Side-chain variants of a nanobody against a Pseudomonadota alpha/beta hydrolase

The nanobody covers a compact surface near the N terminus of its target, an alpha/beta hydrolase from Pseudomonadota: one face of a helix, the loop that follows it and the start of a beta strand. All structures and binding outcomes described here come from computation, not measurement.

Target sequence: MPNSVGHHWLLLRGLCRETAHWGSFPDLLQLSYPEATISSIDLPGTGRYYQGQSPDSIEAITAEVRGQALAAGLLAQPVTVLALSMGAMVAWEWLQRHPQEIAAAALVNTSFAGLSPFYRRMRWQSYRQFLGLLLERDLYKRELAIIKLVSNREDHYLETAKAWTAIQQIRPISLSNCLNQLKAAAQYVPVNRKPEAGLLILNGRGDRLVAPVCSEAIHHKWQIDISKHTWAGHDLCLDDGAWVANRLKHWTNQLSF

Starting nanobody sequence: EVQLVESGGRLVRTGGSLRLSCAASGFISSIKIMGWFRQAPGKEREVVAAILWSGNTTWHADFVKGRFTISRDNAKNTVYLQMNSLKPEDTAVYYCAAGVGGRGFFKPSNWDYWGQGTQVTVSS

Computed backbone of the complex, before any changes:
Amino acid sequence: MPNSVGHHWLLLRGLCRETAHWGSFPDLLQLSYPEATISSIDLPGTGRYYQGQSPDSIEAITAEVRGQALAAGLLAQPVTVLALSMGAMVAWEWLQRHPQEIAAAALVNTSFAGLSPFYRRMRWQSYRQFLGLLLERDLYKRELAIIKLVSNREDHYLETAKAWTAIQQIRPISLSNCLNQLKAAAQYVPVNRKPEAGLLILNGRGDRLVAPVCSEAIHHKWQIDISKHTWAGHDLCLDDGAWVANRLKHWTNQLSF
Amino acid sequence: EVQLVESGGRLVRTGGSLRLSCAASGFISSIKIMGWFRQAPGKEREVVAAILWSGNTTWHADFVKGRFTISRDNAKNTVYLQMNSLKPEDTAVYYCAAGVGGRGFFKPSNWDYWGQGTQVTVSS
């Protein structure tokens, strides 16, 4: 297990997003890991699977993501996972069911039912923005509202909104699939057992969607190391991908030592 | 299809400087990474430096750190290798390469496009 850490990355995106939303982060990660393979998988109902129906439980979503990883030959060796938000719930469930397949996992800006109340897992301050997203029919305006919620890099808002609009024009996620994913995330109560794999929590103190204390609750519950970014928002890899790559490199070096 | 054309290789004295250029043309939108390799006689091709196509993030091999700098001119679709403080052991054929990303970049087999190579010779 330690010998494969940082050699085969698997990136898992969060709620209502697909692998294209990573933008340039996978390439930035590649520069920190010159010999690694770096792969991303779309969750059911997003990206290449946008025409299908998402399951409404983390357990079922995990089974499908794992099945796709197997079919793509990505599990020939244990993977190192970087998982954002709901993706981290998928990674946690995967570690419980198939621990030999994941050598290490970095969990970004996530939360668990039973450890944090719902109004911290989705901050009540964001509820108005969410209602506005449901009512907004202009795709560009909707994507701009999303980036303003999940990112604190104002200088990139317009550029990112254009890129995210283009992604959704090609592979639009349905409202029903978003709601299935939201239900899955809301209902997931993790098995109360710390996985044996190496674990790291990355937390943006500026996260305006998921309260930062949610990640802290996981740190306190299982003594999982946490690295906190002073200002980054929910999409930590978008806000400061270089910081993320640096913390990942330090962490994986410690696990391999 | 991507074409890579190197230029700038020549004979230089120890301690000298040289700049290699690599112009990319064709379907360059598929490129995510570009880099320089070198191959000395009797040795395997080894990566010297790499740069993200869409950005200015760079990587350099330890044996050239502080002496070589990879850079990019966005307007010309050209990648450069500035080589300073040259040593006789830097003598090699230097190749420009480009890849579509997602694979480790140390192995030459993970790169998709190659230039013809340009000879750099460093004399005592």

Residues are numbered sequentially along each chain, without an antibody scheme. At the start, the binder's CDR1 and CDR2 loops lie mainly against target Asp27, Leu28 and Leu31, while CDR3 follows the target from Gln30 to Ile38. Each round makes one swap in the binder and compares the variant with the parent, the best design up to that point.

(1) Benchmarked against the parent, the p.Thr58Arg variant ranks lower for predicted binding. Binder Thr58, in CDR2, only grazes target Leu31, and the arginine variant cannot be placed reliably on the target. So marginal a contact does not explain the decline. Threonine stays.

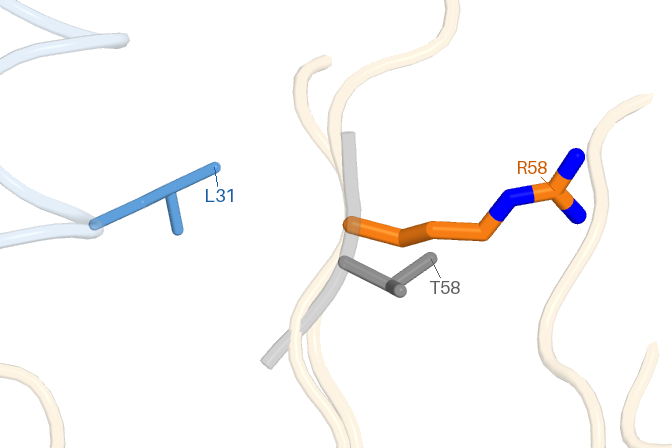
The p.Thr58Arg swap beside target Leu31, with the old side chain in gray, the new one in orange and the target in blue. Dashes in these pictures mark polar contacts in a single prediction; only those that persist from model to model count as bonds in the text.

(2) The binder bearing p.Leu52Ala is predicted to engage the target less tightly than the parent does. Leu52 of CDR2 rests against target Asp27 and Leu31, whereas the alanine variant has no dependable bound model. A methyl group is probably too small to cover this part of the helix, and leucine is retained.

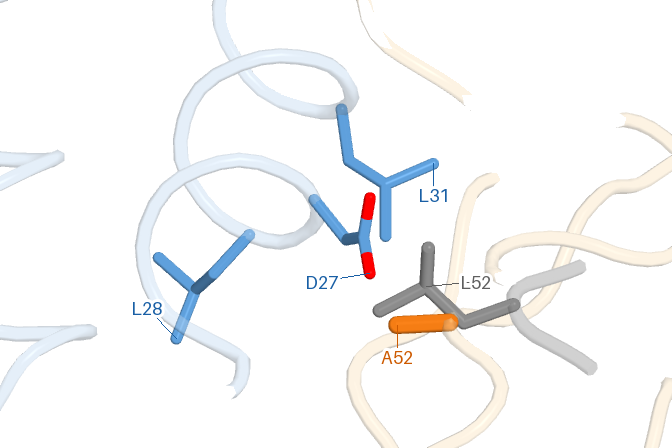
The p.Leu52Ala swap with target Asp27, Leu28 and Leu31.

(3) Relative to the parent, p.Lys32Arg is expected to benefit binding. Both side chains at this CDR1 position lean on target Asp27, so the contacts show no clear cause. Arginine keeps the positive charge and spreads it over a broad, flat group, which may sit better beside the carboxylate. The variant becomes the parent.

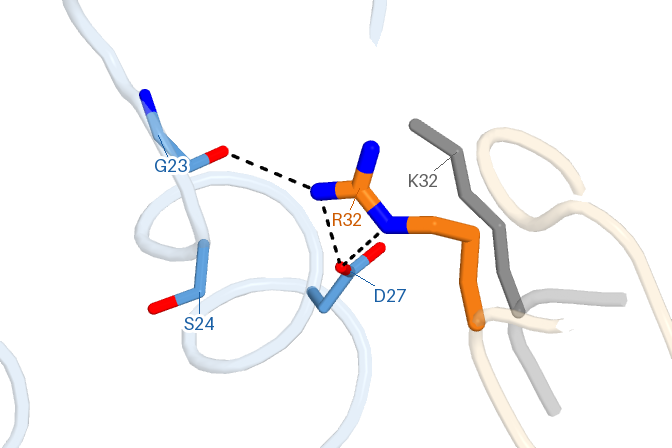
The p.Lys32Arg swap with target Gly23, Ser24 and Asp27.

(4) Set against the parent, p.Gly102Tyr ranks higher for computed binding and is carried forward. Gly102 of CDR3 offers only a main-chain hydrogen bond to the backbone of target Ile38. Tyrosine preserves it, lies against target Pro26, Asp27, Gln30 and Ile38, and hydrogen-bonds to Asp27. The gain plausibly comes from a ring that spans helix and strand and ends in a polar tip. Elsewhere, binder Ser54 gains hydrogen bonds to target Asp27 and binder Trp59 reaches target Leu31, while binder Arg32 leaves Asp27 and binder Leu52 and Thr57 leave target Leu28.

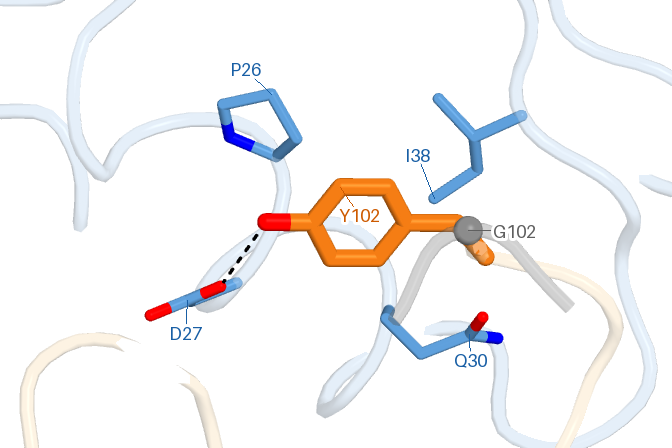
The p.Gly102Tyr swap with target Pro26, Asp27, Gln30 and Ile38.

(5) With p.Gly104Arg, the binder is modelled as holding the target far less tightly than the parent does. The backbone of Gly104, in CDR3, hydrogen-bonds to target Gln30 and to the main chain of target Ala36. No trustworthy arrangement emerges for arginine. Such a close approach may leave no room for a long side chain, or may need a bend that glycine adopts most easily. The swap is dropped.

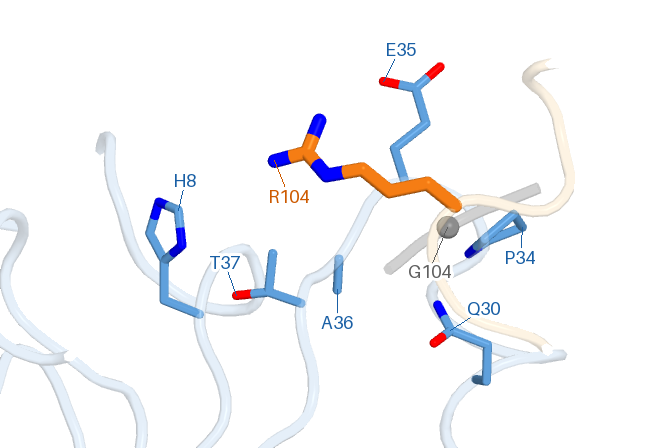
The p.Gly104Arg swap with target His8, Gln30, Pro34, Glu35, Ala36 and Thr37.

(6) The p.Trp53Asn swap is predicted to be strongly detrimental to binding. Trp53 of CDR2 covers target Ser24 and Asp27 and bonds to Asp27 through its backbone. Asparagine keeps no lasting contact, and binder Arg103 also loses its backbone bond to target Gln30. The broad indole ring probably helps seat the binder at the start of the helix. The parent is unchanged.

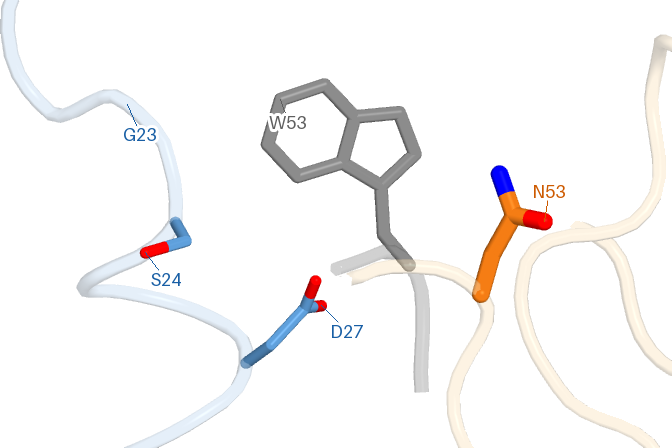
The p.Trp53Asn swap with target Gly23, Ser24 and Asp27.

(7) Compared with the parent, the p.Gly99Val variant ranks higher for predicted binding and replaces it. Neither residue at this CDR3 position touches the target consistently, but binder Ile33 now meets target Gln30. The benefit appears indirect: a branched side chain may stiffen CDR3 or support neighbouring binder residues.

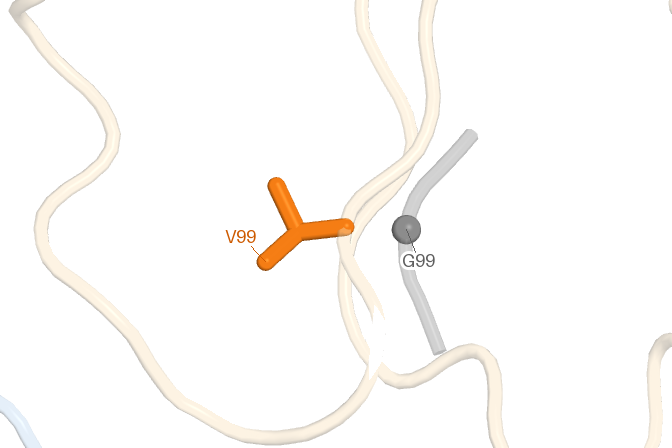
The p.Gly99Val swap, with no target residue near enough to draw.

(8) The binder bearing p.Tyr102Gly is expected to engage the target far less tightly than the parent does. The tyrosine's contacts with target Pro26, Asp27, Gln30 and Ile38 disappear, including the backbone bond, and the binder shifts. Binder Trp53 releases target Ser24 and Asp27, and binder Leu52 trades target Gln30 for Leu28. A new salt bridge from binder Arg32 to target Asp27 evidently does not compensate. Tyrosine is kept.

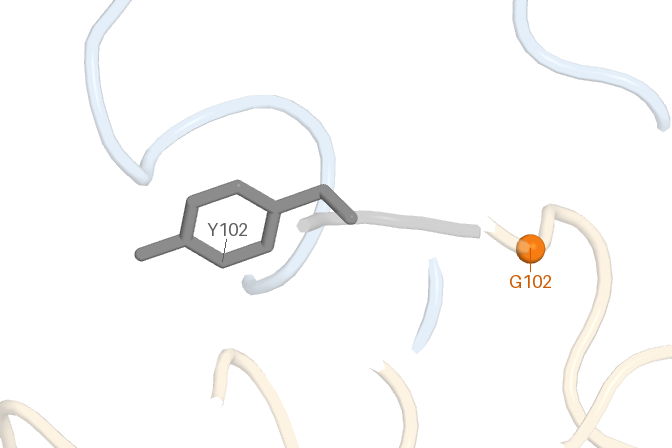
The p.Tyr102Gly swap, with the old binder laid onto the new pose and no target residue near enough to draw.

(9) By prediction, p.Thr58Gln is highly unfavorable for binding relative to the parent. Glutamine brushes target Leu31 as lightly as threonine does, yet binder Arg32, Leu52 and Trp53 change contacts as in round 8. Local contacts do not account for this. Since arginine also ranks lower here, the short, beta-branched threonine may help maintain the shape of CDR2, and it remains in place.

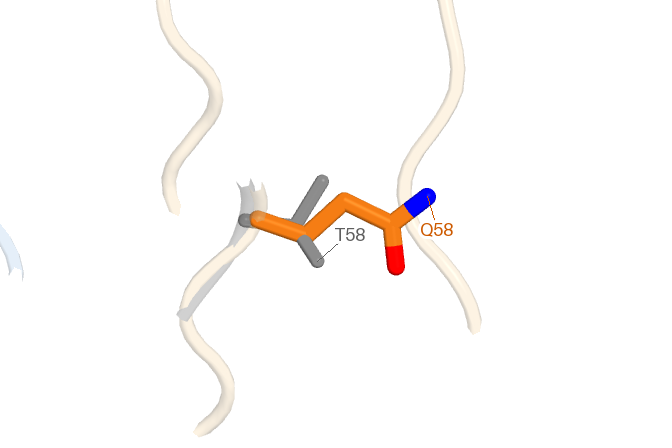
The p.Thr58Gln swap, with the old binder laid onto the new pose and no target residue in drawing range.

(10) Benchmarked against the parent, p.Arg103Thr ranks far lower for modelled binding and is discarded. Arg103 of CDR3 lies along target Thr37 and bonds through its backbone to target Gln30. Where the threonine variant sits is uncertain. A short, branched side chain might miss the strand or distort this stretch of binder backbone.

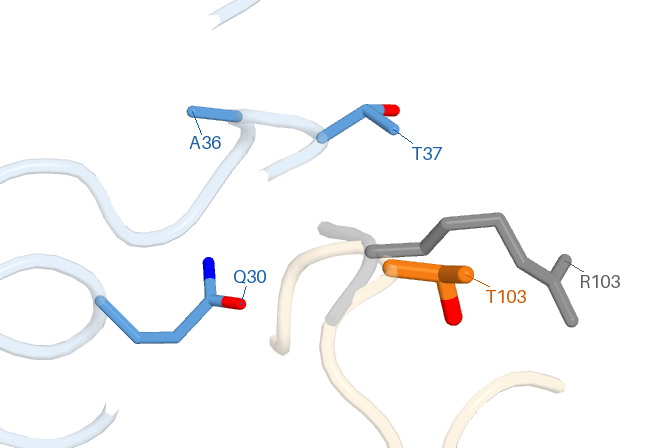
The p.Arg103Thr swap with target Gln30, Ala36 and Thr37.

(11) The binder carrying p.Trp53Gln is predicted to grip the target much less tightly than the parent does. Binder Trp53 touches target Ser24 and bonds through its backbone to target Asp27, while the variant yields no reliable complex. Together with round 6, this suggests that a polar amide of either length cannot replace the aromatic surface. Tryptophan stays.

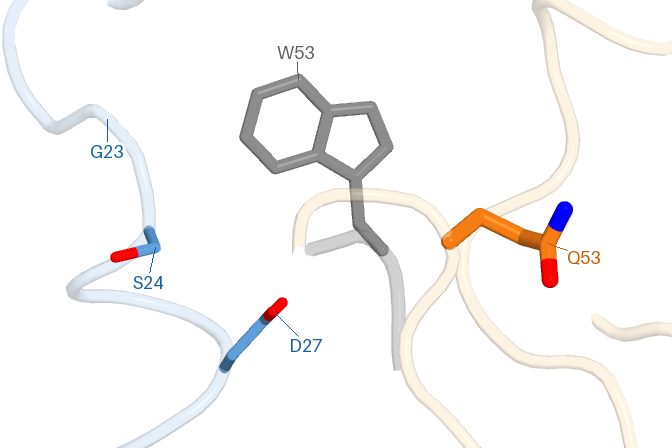
The p.Trp53Gln variant laid onto the earlier design's pose, with target Gly23, Ser24 and Asp27.

(12) Relative to the parent, p.Thr57Val is computed to be beneficial for binding. Thr57 of CDR2 contacts target Asp27 and Leu31; valine keeps both and adds target Leu28. Exchanging a hydroxyl for a methyl preserves the branched shape and probably suits the helix's leucines better. This variant is the new parent.

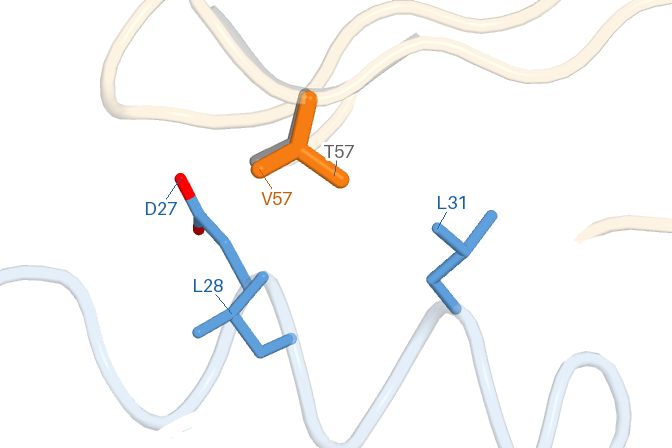
The p.Thr57Val swap with target Asp27, Leu28 and Leu31.

(13) The p.Leu52Asn variant ranks below the parent for predicted binding. Binder Leu52 now rests on target Asp27 and Gln30, whereas asparagine touches only Asp27, adding a hydrogen bond to it. Binder Arg32 gains bonds to target Gly23 and Asp27, and binder Ile33 reaches target Leu31. However, binder Trp53 leaves target Ser24, and both it and binder Ser54 lose backbone bonds to Asp27. As with alanine, the missing nonpolar bulk may unseat CDR2. Leucine is kept.

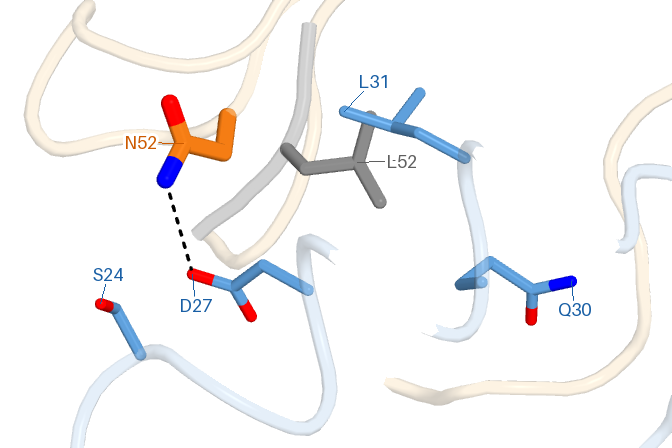
The p.Leu52Asn swap with target Ser24, Asp27, Gln30 and Leu31.

(14) Made in the parent that now contains Val57, p.Tyr102Gly gives a binder expected to engage the target far less tightly. The swap removes the ring spanning target Pro26, Asp27, Gln30 and Ile38, and this time no convincing placement is found. The added packing from binder Val57 apparently cannot stand in for the tyrosine, which is retained.

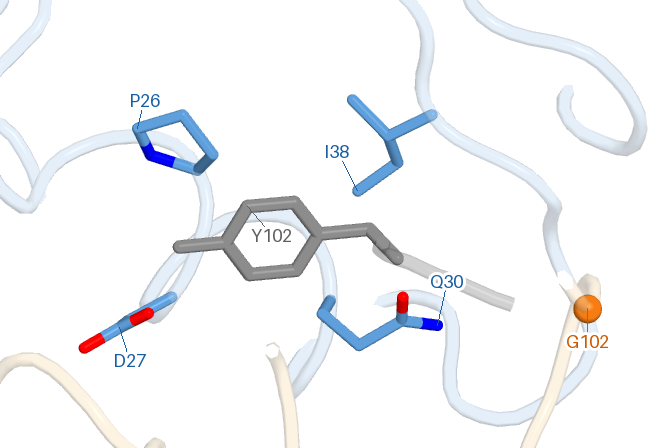
The p.Tyr102Gly variant laid onto the earlier design's pose, with target Pro26, Asp27, Gln30 and Ile38.

(15) The p.Val100Gly swap is predicted to be severely detrimental to binding. Neither residue at this CDR3 position holds a contact with the target, and the backbone bond to target Gln30 merely passes from binder Arg103 to Gly104. That hardly explains so large a loss, though glycine may make the loop too flexible. The parent stands.

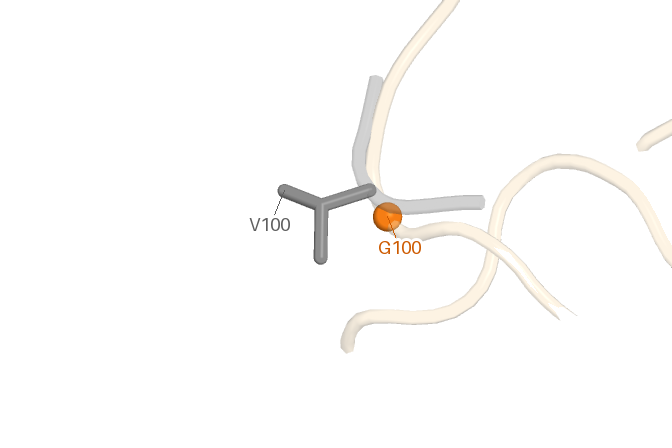
The p.Val100Gly swap, with no target residue close enough to show.

(16) Benchmarked against the parent, p.Phe106Leu ranks about equally for computed binding. Both side chains at this CDR3 position lie against target Pro34 and Glu35, suggesting that nonpolar bulk suffices here without an aromatic ring. The parent keeps phenylalanine.

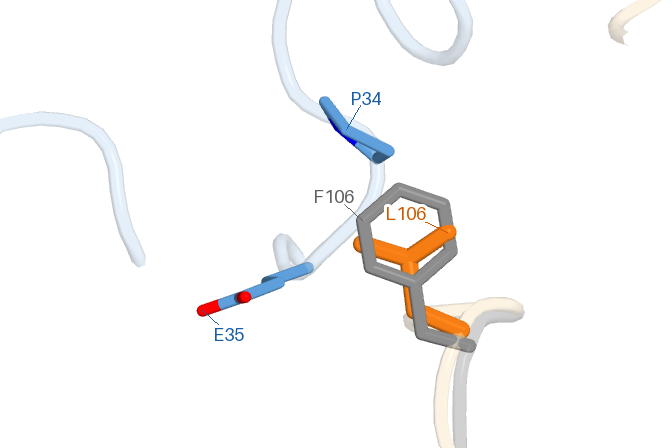
The p.Phe106Leu swap with target Pro34 and Glu35.

The best design overall is the round 12 variant, p.Lys32Arg/p.Thr57Val/p.Gly99Val/p.Gly102Tyr. It ranks far above the start for predicted binding, and its interface is modelled with confidence.

Final nanobody sequence: EVQLVESGGRLVRTGGSLRLSCAASGFISSIRIMGWFRQAPGKEREVVAAILWSGNVTWHADFVKGRFTISRDNAKNTVYLQMNSLKPEDTAVYYCAAVVGYRGFFKPSNWDYWGQGTQVTVSS

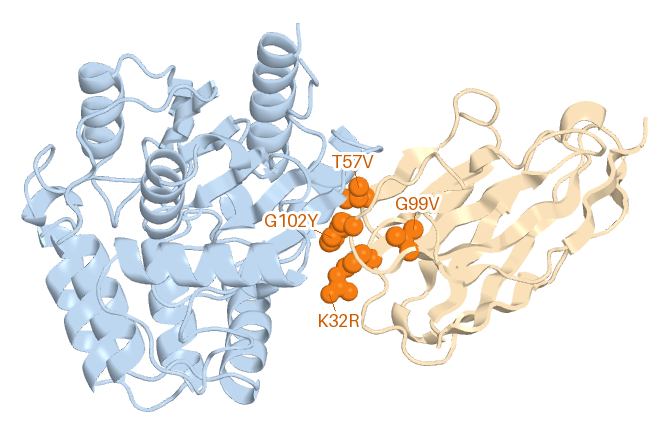
The whole final complex, with the target in pale blue, the binder in pale orange and the side chains that differ from the start as orange spheres.

Along the target's loop and strand, the predictions favor a CDR3 that pairs backbone to backbone: binder Tyr102, Gly104 and Phe105 with target Ile38, Ala36 and Pro34, respectively. They favor tyrosine at binder position 102 to reach the helix, a long arginine at 103 and glycine at 104, while 106 accepts phenylalanine or leucine.

On the helix, they favor nonpolar binder side chains, namely leucine at 52, tryptophan at 53 and valine at 57, with binder Trp53, Ser54 and Tyr102 supplying hydrogen bonds to target Asp27. Arginine is preferred to lysine at binder position 32, although it has no steady contact in the final complex. Binder Thr58, Val99 and Val100 matter despite little or no contact, perhaps by shaping the loops. The binder changes to avoid are alanine or asparagine at 52, amides at 53, long polar side chains at 58, glycine at 99, 100 or 102, threonine at 103 and arginine at 104.